# Tuning a minibinder against the N-terminal domain of DjlA

Our target was a bacterial protein containing the N-terminal domain of the co-chaperone DjlA: MSNRIDRATWLELMKFVCTFAWADLSVHPAERSFVSRLLSRLDFDAEEEAQVREWLRTPPPPESVDPTRIPRAHRQLFLAAIDGVISADGQISPEERESLALLKELMDA

Our starting binder was a 71-residue minibinder: SEELEEILELLEKEENSKKRRIMKRLAKRIAKTKSPKVVFIGVIAAFLFLSKENSEKFYKFLLKIYKRKKQ

Computed backbone of the complex, before any changes:
Amino acid sequence: MSNRIDRATWLELMKFVCTFAWADLSVHPAERSFVSRLLSRLDFDAEEEAQVREWLRTPPPPESVDPTRIPRAHRQLFLAAIDGVISADGQISPEERESLALLKELMDA
Amino acid sequence: SEELEEILELLEKEENSKKRRIMKRLAKRIAKTKSPKVVFIGVIAAFLFLSKENSEKFYKFLLKIYKRKKQ
């Protein structure tokens, strides 16, 4: 059975990621590279890619995130993608690593 | 903080003891962290593993903490 996430779902994921990438108000170079690497792995068209790049420059305020649009039906695939992107550059603090381990423990994996 | 105490009380009602323990630890970390990745992990945990109603309450807690840390 196919467990593919469609592009619209991936776009909502990217909105979510970009919203929280600016939590420090000046998107750290590592966090920018993190989003850029994820963007390069996805097969977005030019309009979708432009939308994500705009969100990276001018992220939506956190209050604009709609929890009902989070892809809960694709939980394990979403987590695997997030794990891969958070860990991609090897620059993960002990606090971040421990928190990611707690998230993985919730999965019973 | 009073926001943290409110969310911990909400999480204490969670029936699954493992989920309850982990979500309470994440809430405590979020209350004091300076790491955006830790906050992001908390949002993901709430939206994937709490009920829709409780994930919305957890997210409001995160927004209040986030606003307090802005300079």
């Amino acid at each position: 059975m196919s467990n593919r996430i469609d592009r619209a779902t991936w776009l909502e994921l990217m909105k979510f990621v970009c919203t929280f990438a600016w939590a420090d108000l000046s998107v750290h170079p590592a966090e920018r590279s993190f989003v850029s690497r994820l963007l390069s792995r996805l097969d977005f068209d030019a309009e979708e890619e432009a939308q994500v790049r705009e969100w990276l420059r001018t992220p939506p305020p956190p209050e604009s995130v709609d929890p009902t649009r989070i892809p809960r039906a694709h939980r394990q695939l979403f987590l695997a993608a997030i794990d891969g992107v958070i860990s991609a550059d090897g620059q993960i603090s002990p606090e971040e690593r421990e928190s990611l381990a707690l998230l993985k423990e919730l999965m019973d994996a | 903080s009073e926001e943290l105490e409110e969310i911990l009380e909400l999480l204490e009602k969670e029936e699954n003891s493992k989920k309850r323990r982990i979500m309470k630890r994440l809430a405590k970390r979020i209350a004091k962290t300076k790491s955006p990745k830790v906050v992001f992990i908390g949002v993901i945990a709430a939206f994937l593993f709490l009920s829709k109603e409780n994930s919305e309450k957890f997210y409001k807690f995160l927004l209040k903490i986030y606003k307090r840390k802005k300079q």

The site had a hydrophobic center, including the target's Phe16, Phe20 and Leu103, with acidic residues around it. The binder's third helix lay across that center, its second ran alongside target residues Glu98 to Leu106, and its fourth reached the region around Pro62.

All structures here were predicted, and every verdict on binding came from scoring their interfaces, with nothing measured. A script chose the mutations, and each mutant was compared with the parent, the best design up to that point.

## L50V and K70I

We began at the fringe, where the binder's Leu50, in a loop, and Lys70, in helix 4, only grazed the target's Arg72 and Leu25, respectively. In this mutant, predicted binding was roughly preserved, and the parent stayed. Val50 made a backbone hydrogen bond to Arg72 and Ile70 settled against Leu25, but these peripheral gains apparently mattered little.

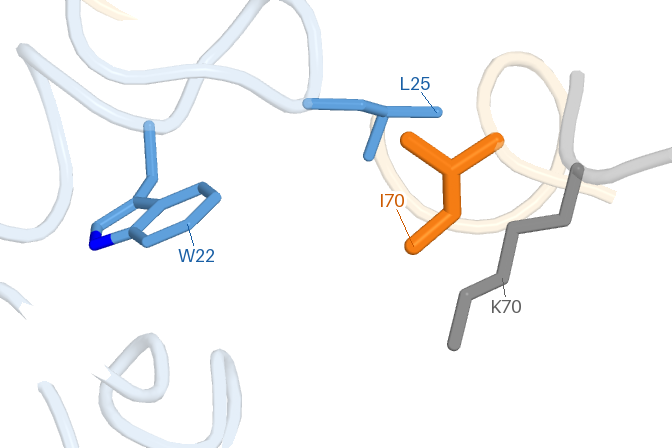
K70I beside the target's Trp22 and Leu25, with the old side chain gray, the new one orange and target residues blue. Dashes in these pictures mark polar contacts in a single prediction; the text goes by what most predictions agree on, which may be fewer bonds.

## L50N and L63M

Binder Leu50 changed again, along with Leu63 in helix 4, which rested on the target's Pro62 and Glu63. Modelled recognition of the target was about equal to the parent's, so neither mutation was kept. Asn50 found no stable partner and Met63 held only Pro62, suggesting that little depended on either position.

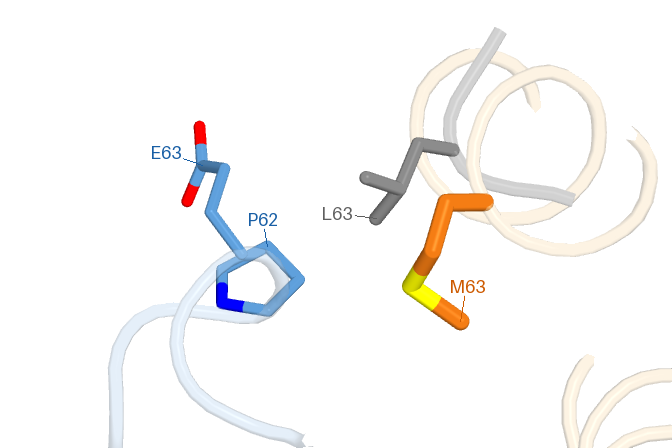
L63M near the target's Pro62 and Glu63.

## F40L and L63M

Here L63M was paired with a central mutation. The binder's Phe40, in helix 3, sat among the target's Phe16, Val17, Phe20, Ile82 and Ile86. Computed affinity stood about level with the parent's, and the parent remained. Leu40 retained just Phe20 and Ile82, while Met63 had no lasting contact. The aromatic ring seemed dispensable.

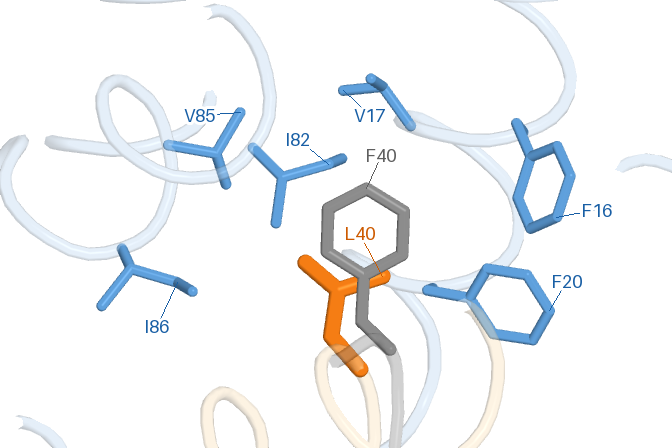
F40L among the target's Phe16, Val17, Phe20, Ile82, Val85 and Ile86.

## P36L and F47Q

On binder helix 3, Pro36 touched the target's Ala23. Phe47 lay against target Phe16, Pro67 and Ile70, with a backbone hydrogen bond to Arg72. The mutations made the predicted interaction neither stronger nor weaker, and were dropped. Leu36 still met Ala23, and Gln47 kept only Pro67, so position 47 apparently did not need to be hydrophobic.

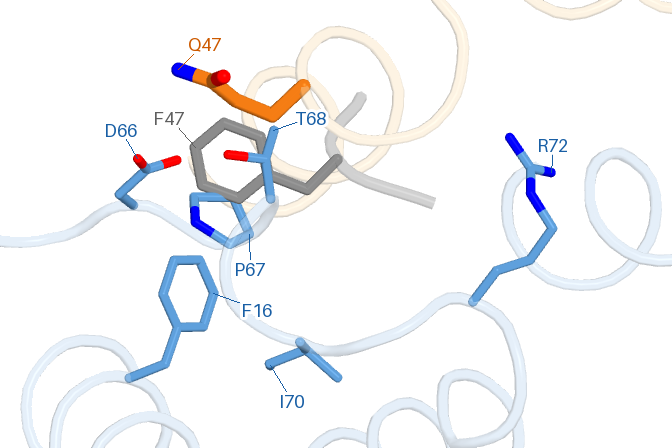
F47Q with the target's Phe16, Asp66, Pro67, Thr68, Ile70 and Arg72.

## F40L and F47R

Now both of those binder phenylalanines changed, Phe40 from the hydrophobic center and Phe47 from beside the target's Pro67. Once these mutations were in the sequence, predicted affinity was much higher, and this mutant became the parent.

Leu40 lay against the target's Thr19 and Phe20. Arg47 kept Pro67 and formed a salt bridge with target Asp66, while the binder's Lys37 gained one with target Asp24. Since F40L had appeared in a neutral mutant, the new positive charge was an attractive explanation, though the two mutations may have worked together.

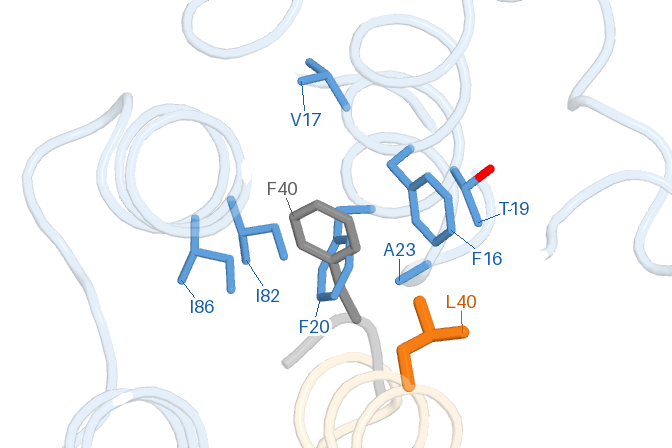
F40L with the target's Phe16, Val17, Thr19, Phe20, Ala23, Ile82 and Ile86.

## K37Q and L40I

Binder Lys37, early in helix 3, now bridged to the target's Asp24 and Glu31 and touched Phe20, Ala23 and Glu96. Leu40 covered target Thr19 and Phe20. Modelled binding strength seemed far lower than the parent's, and we kept the parent. Gln37 preserved the packing but, being neutral, lost the salt bridges, and Ile40 traded Thr19 for Ala23. The missing charge was a likely cause, although isoleucine's branching could have contributed.

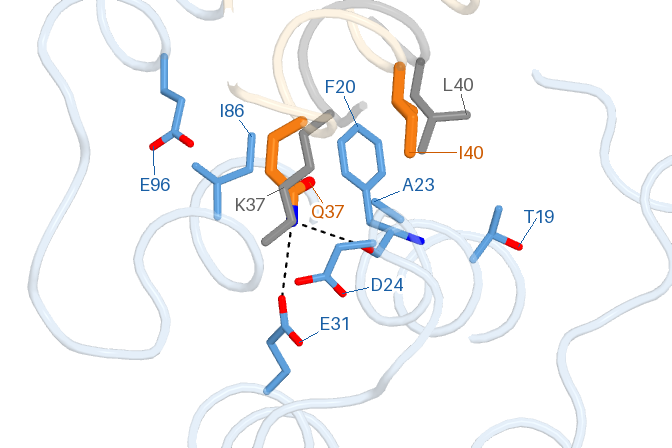
K37Q and L40I with the target's Thr19, Phe20, Ala23, Asp24, Glu31, Ile86 and Glu96.

## K19E and L40P

The binder's Lys19, in helix 2, leaned on target Leu106, and Leu40 again started on target Thr19 and Phe20. This mutant's predicted binding was greatly diminished, and it was set aside. Glu19 still reached Leu106, but Pro40 held only Phe20, and binder Lys37 lost its bridge to Asp24. Proline may have strained the helix, and extra negative charge may have suited this acidic target poorly.

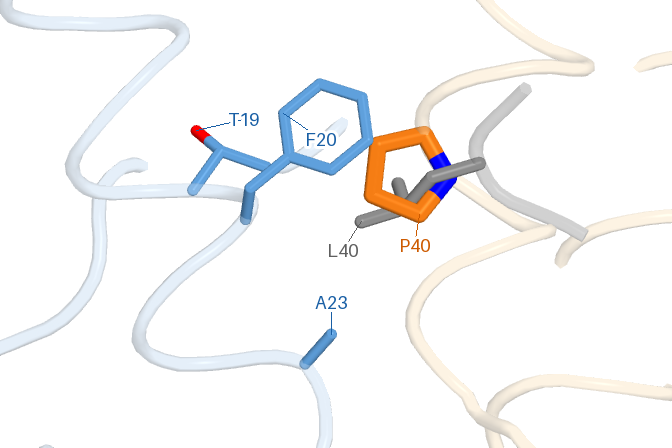
L40P beside the target's Thr19, Phe20 and Ala23.

## L26M and F49V

Binder Leu26, in helix 2, contacted the target's Ser99 and Leu102, while Phe49, in helix 3, covered target Leu106 and Met107. Computed recognition was poorer than in the parent, which stayed. Met26 shifted to Leu102 and Leu103, and Val49 reached only Leu106. Valine was perhaps too small for this patch, though either mutation could have been responsible.

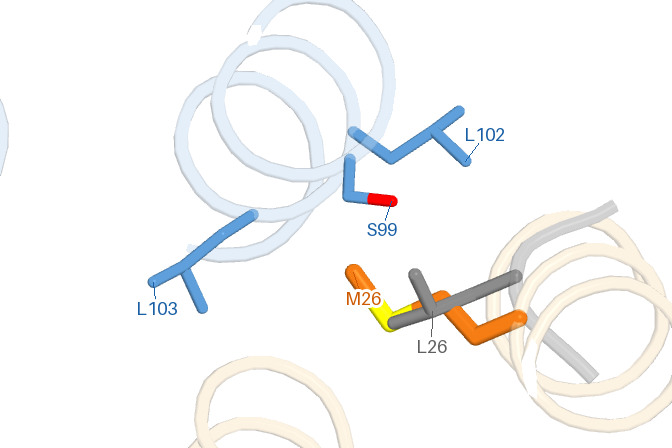
L26M with the target's Ser99, Leu102 and Leu103.

## R29I and R47Q

These two binder arginines each formed a salt bridge, Arg29 from helix 2 to target Glu98 and Arg47 to target Asp66. Predicted affinity stood far below the parent's, so the pair was discarded. Ile29 lay against the target's Glu95 and Glu98, and Gln47 kept Pro67. Both bridges were gone, and this mutant alone could not tell us which mattered.

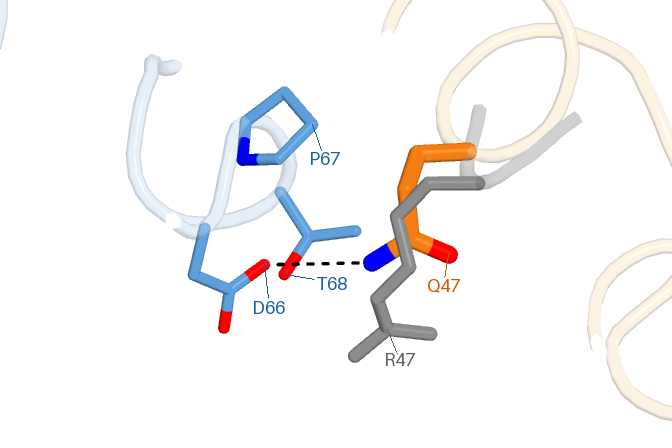
R47Q near the target's Asp66, Pro67 and Thr68.

## L48V and F49M

Toward the end of binder helix 3, Leu48 touched the target's Pro67 and Thr68, and Phe49 its Leu106 and Met107. Relative to the parent, the mutations made the modelled interaction weaker, and neither was retained. Val48 let go of Thr68 and Met49 of Met107, so thinner packing at this end was a plausible reason.

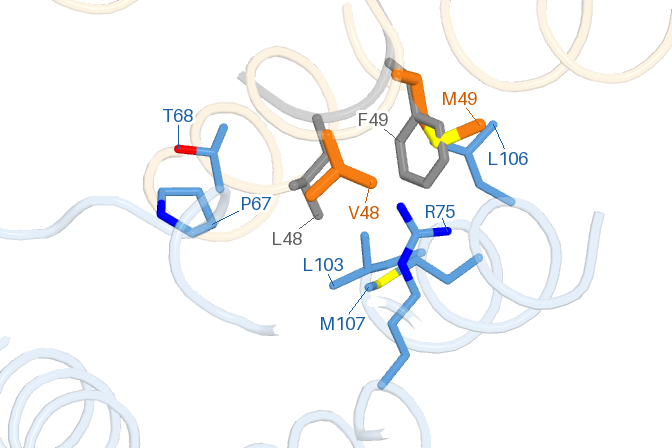
L48V and F49M with the target's Pro67, Thr68, Arg75, Leu103, Leu106 and Met107.

## K34L and F49A

The binder's loop residue Lys34 only brushed target Glu95, whereas Phe49 sat on target Leu106 and Met107. With both replaced, expected affinity was much lower, and the parent stood. Leu34 made no consistent contact, Ala49 kept only Leu106, and binder Arg47 lost its bridge to target Asp66. Removing the ring probably hurt, though a positive charge had also disappeared.

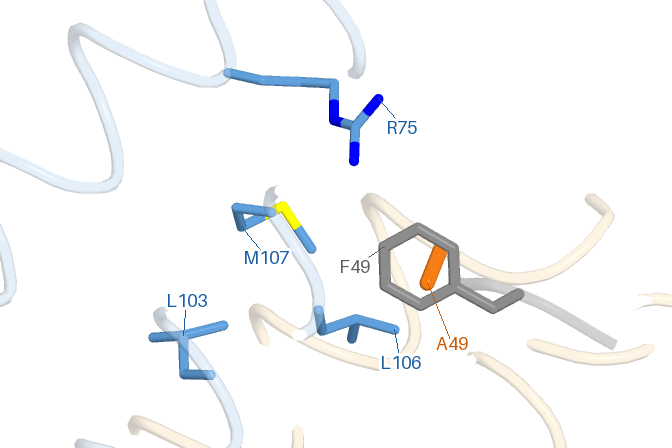
F49A with the target's Arg75, Leu103, Leu106 and Met107.

## R25K and R29I

On binder helix 2, Arg25 and Arg29 both paired with the target's Glu98, and Arg25 also touched its Leu102. Predicted binding strength seemed higher than the parent's, and this mutant became the new parent.

Lys25 kept Leu102, and Ile29 rested on target Glu95 and Glu98. Both salt bridges vanished, so the contacts did not readily explain the gain. Because R29I was tolerated here, however, R47Q looked like the main cause of the drop when those two were combined.

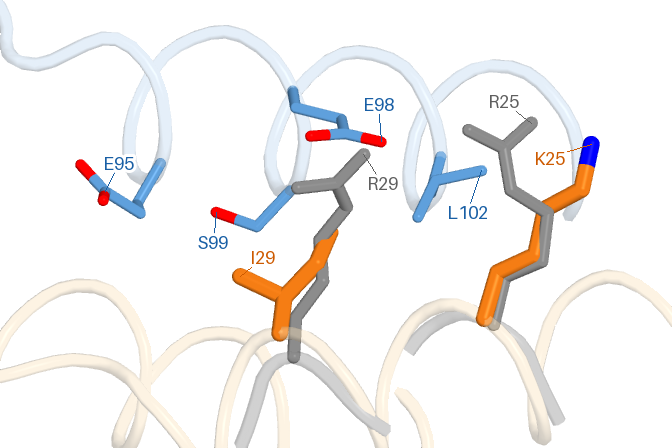
R29I and R25K with the target's Glu95, Glu98, Ser99 and Leu102.

## I22L and I44E

Binder Ile22, in helix 2, met the target's Leu102, Glu105 and Leu106. Ile44, in mid helix 3, nestled among target Phe16, Phe20, Pro67, Phe78 and Leu103. The mutant's computed binding was sharply diminished, and it was not kept. Leu22 lost Leu102, Glu44 held only Phe16 and Phe20, and the bridge from binder Arg47 broke. Burying a carboxylate in so oily a pocket was probably costly.

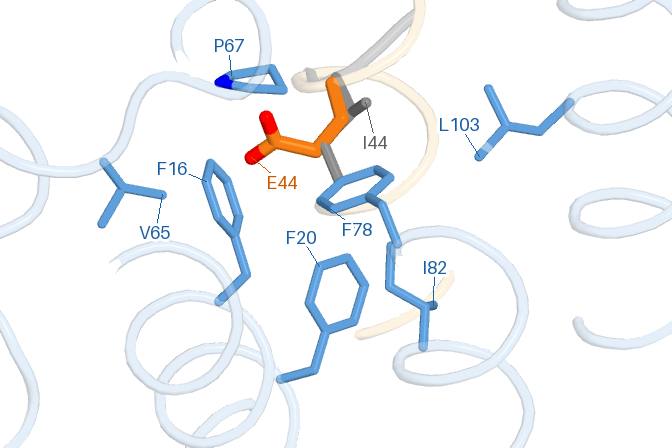
I44E among the target's Phe16, Phe20, Val65, Pro67, Phe78, Ile82 and Leu103.

## I44M and F49W

The binder's Ile44 occupied that same pocket, and Phe49 the target's Leu106 and Met107 patch. Modelled recognition was far poorer than in the parent, which carried on. Met44 exchanged target Phe78 for Ile82, and Trp49 lost Met107. Both were still hydrophobic, which suggested that shape mattered at one position or both.

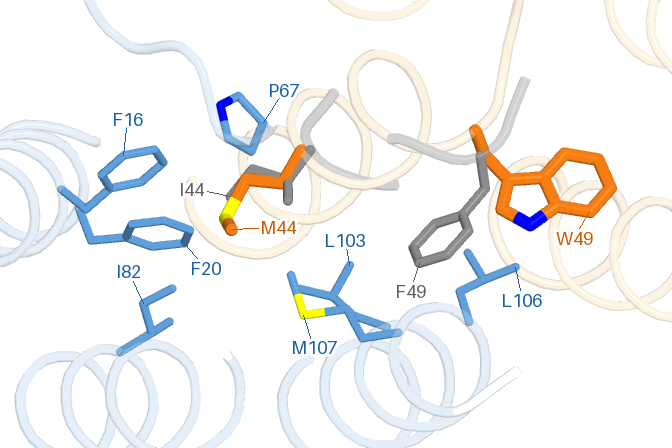
I44M and F49W with the target's Phe16, Phe20, Pro67, Ile82, Leu103, Leu106 and Met107.

## I22H and K37D

Binder Ile22 lay on the target's Leu102, Glu105 and Leu106, while Lys37 paired with target Asp24 and Glu31. Predicted affinity stood far below the parent's, and the mutant was dropped. It could not be placed reliably on the target, so its contacts were unknown. Asp37 would presumably repel lysine's former partners, and polar His22 might fit poorly against leucines.

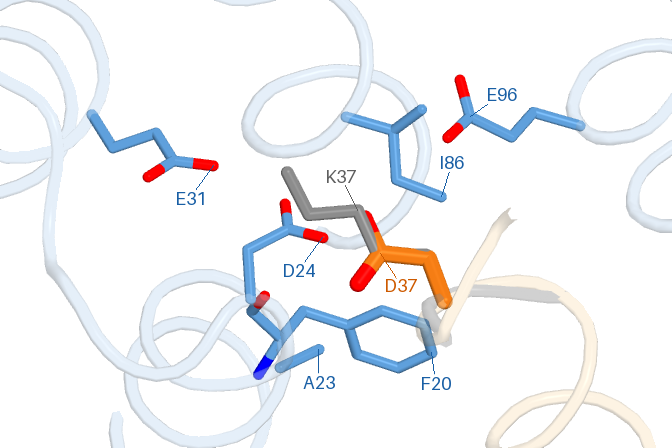
K37D, laid onto the parent's pose, with the target's Phe20, Ala23, Asp24, Glu31, Ile86 and Glu96.

## L26R and L48M

Of these two binder leucines, Leu26 touched the target's Ser99 and Leu102, and Leu48 its Pro67 and Thr68. The mutations made the computed interaction weaker, leaving the parent in place. Arg26 hydrogen-bonded to Ser99 and kept Leu102, while Met48 swapped Thr68 for target Met107. The new bonds may not have made up for losing leucine's fit at either site.

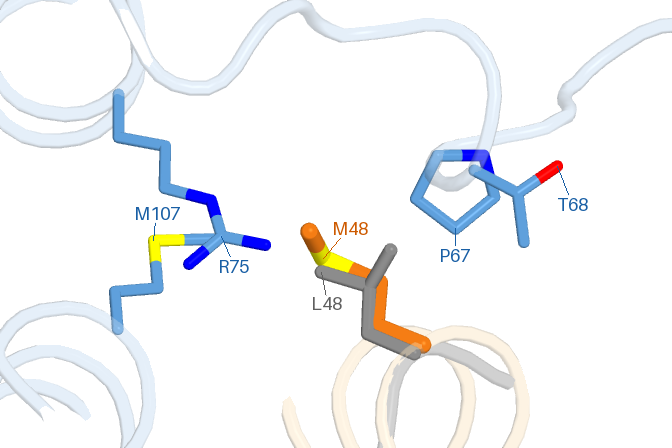
L48M with the target's Pro67, Thr68, Arg75 and Met107.

## K19L and K25Y

On binder helix 2, Lys19 contacted target Leu106 and Lys25 contacted target Leu102. With these mutations in the sequence, predicted affinity was essentially unchanged, and we stayed with the parent. Leu19 merely skimmed Leu106, while Tyr25 kept Leu102 and hydrogen-bonded to target Glu98. Neither positive charge appeared essential.

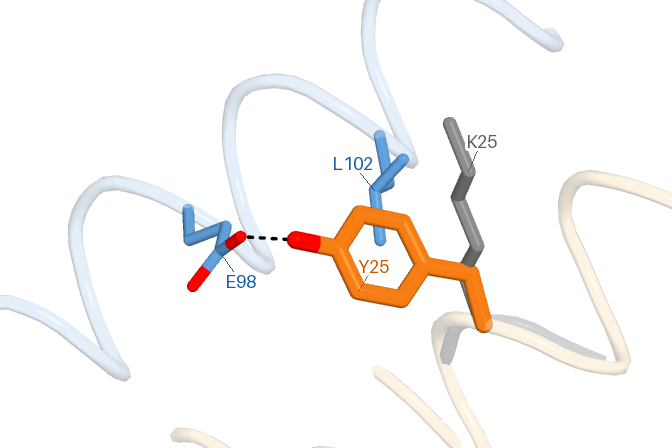
K25Y beside the target's Glu98 and Leu102.

## I22M and F49W

Binder Ile22 and Phe49 shared the target's Leu106, with Ile22 also on Leu102 and Glu105, and Phe49 on Met107. Modelled binding strength seemed far lower than the parent's, and neither mutation was adopted. Yet both new residues kept those partners, and Trp49 added a hydrogen bond to the Leu106 backbone. Elsewhere, binder Lys18 lost target Glu105 and binder Ile44 lost target Phe78, hinting at a disturbed fit, but the contacts did not explain so large a fall.

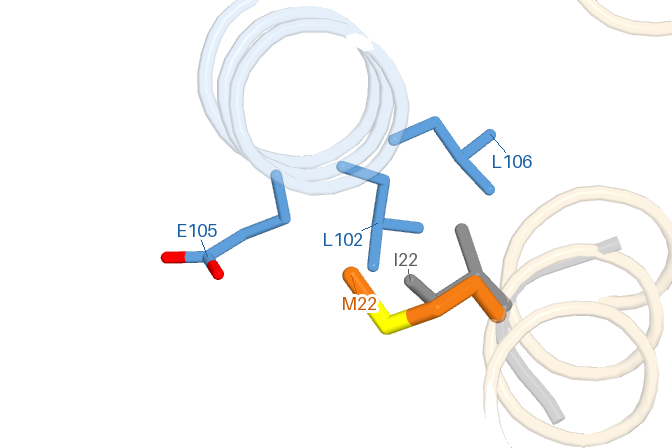
I22M with the target's Leu102, Glu105 and Leu106.

## What the predictions favored

The best design carried R25K, R29I, F40L and F47R: SEELEEILELLEKEENSKKRRIMKKLAKIIAKTKSPKVVLIGVIAARLFLSKENSEKFYKFLLKIYKRKKQ

It was predicted to bind far better than the starting design, with a confidently modelled interface built on helices 2 and 3.

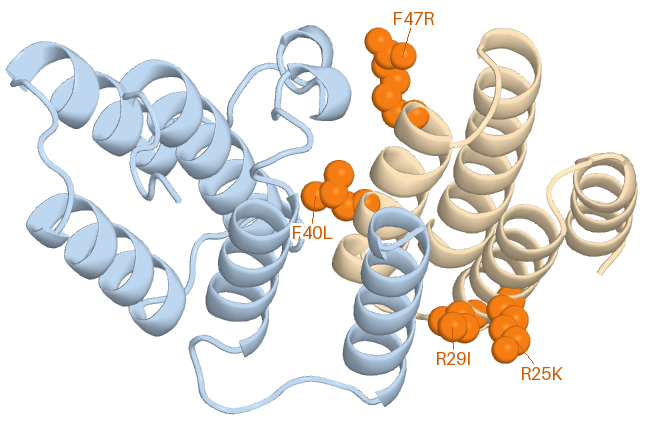
The final complex, with the target pale blue, the binder pale orange and the side chains that differ from the start as orange spheres.

The predictions favored a hydrophobic middle flanked by positive charges. In the binder, Leu40, Ile41 and Ile44 covered the center around the target's Phe16, Phe20 and Leu103. Lysine at binder position 37 met target Asp24 and Glu31, and arginine at 47 met target Asp66. Charge pairing with target Glu98, by contrast, was dispensable.

Along the target's Leu102, Leu106 and Met107, the models preferred the binder's Ile22, Leu26 and Phe49, with Leu48 nearby on target Pro67 and Thr68. Every mutant altering one of these fared worse, even with hydrophobic replacements, although mutations always came in pairs and individual blame remained an inference.

The choices to avoid, by these predictions, were removing the positive charge at binder position 37 or 47, burying an acid at 44, putting proline at 40, and making Phe49 smaller or larger. Changes in the loop at 50 and along helix 4 of the starting design had made little predicted difference.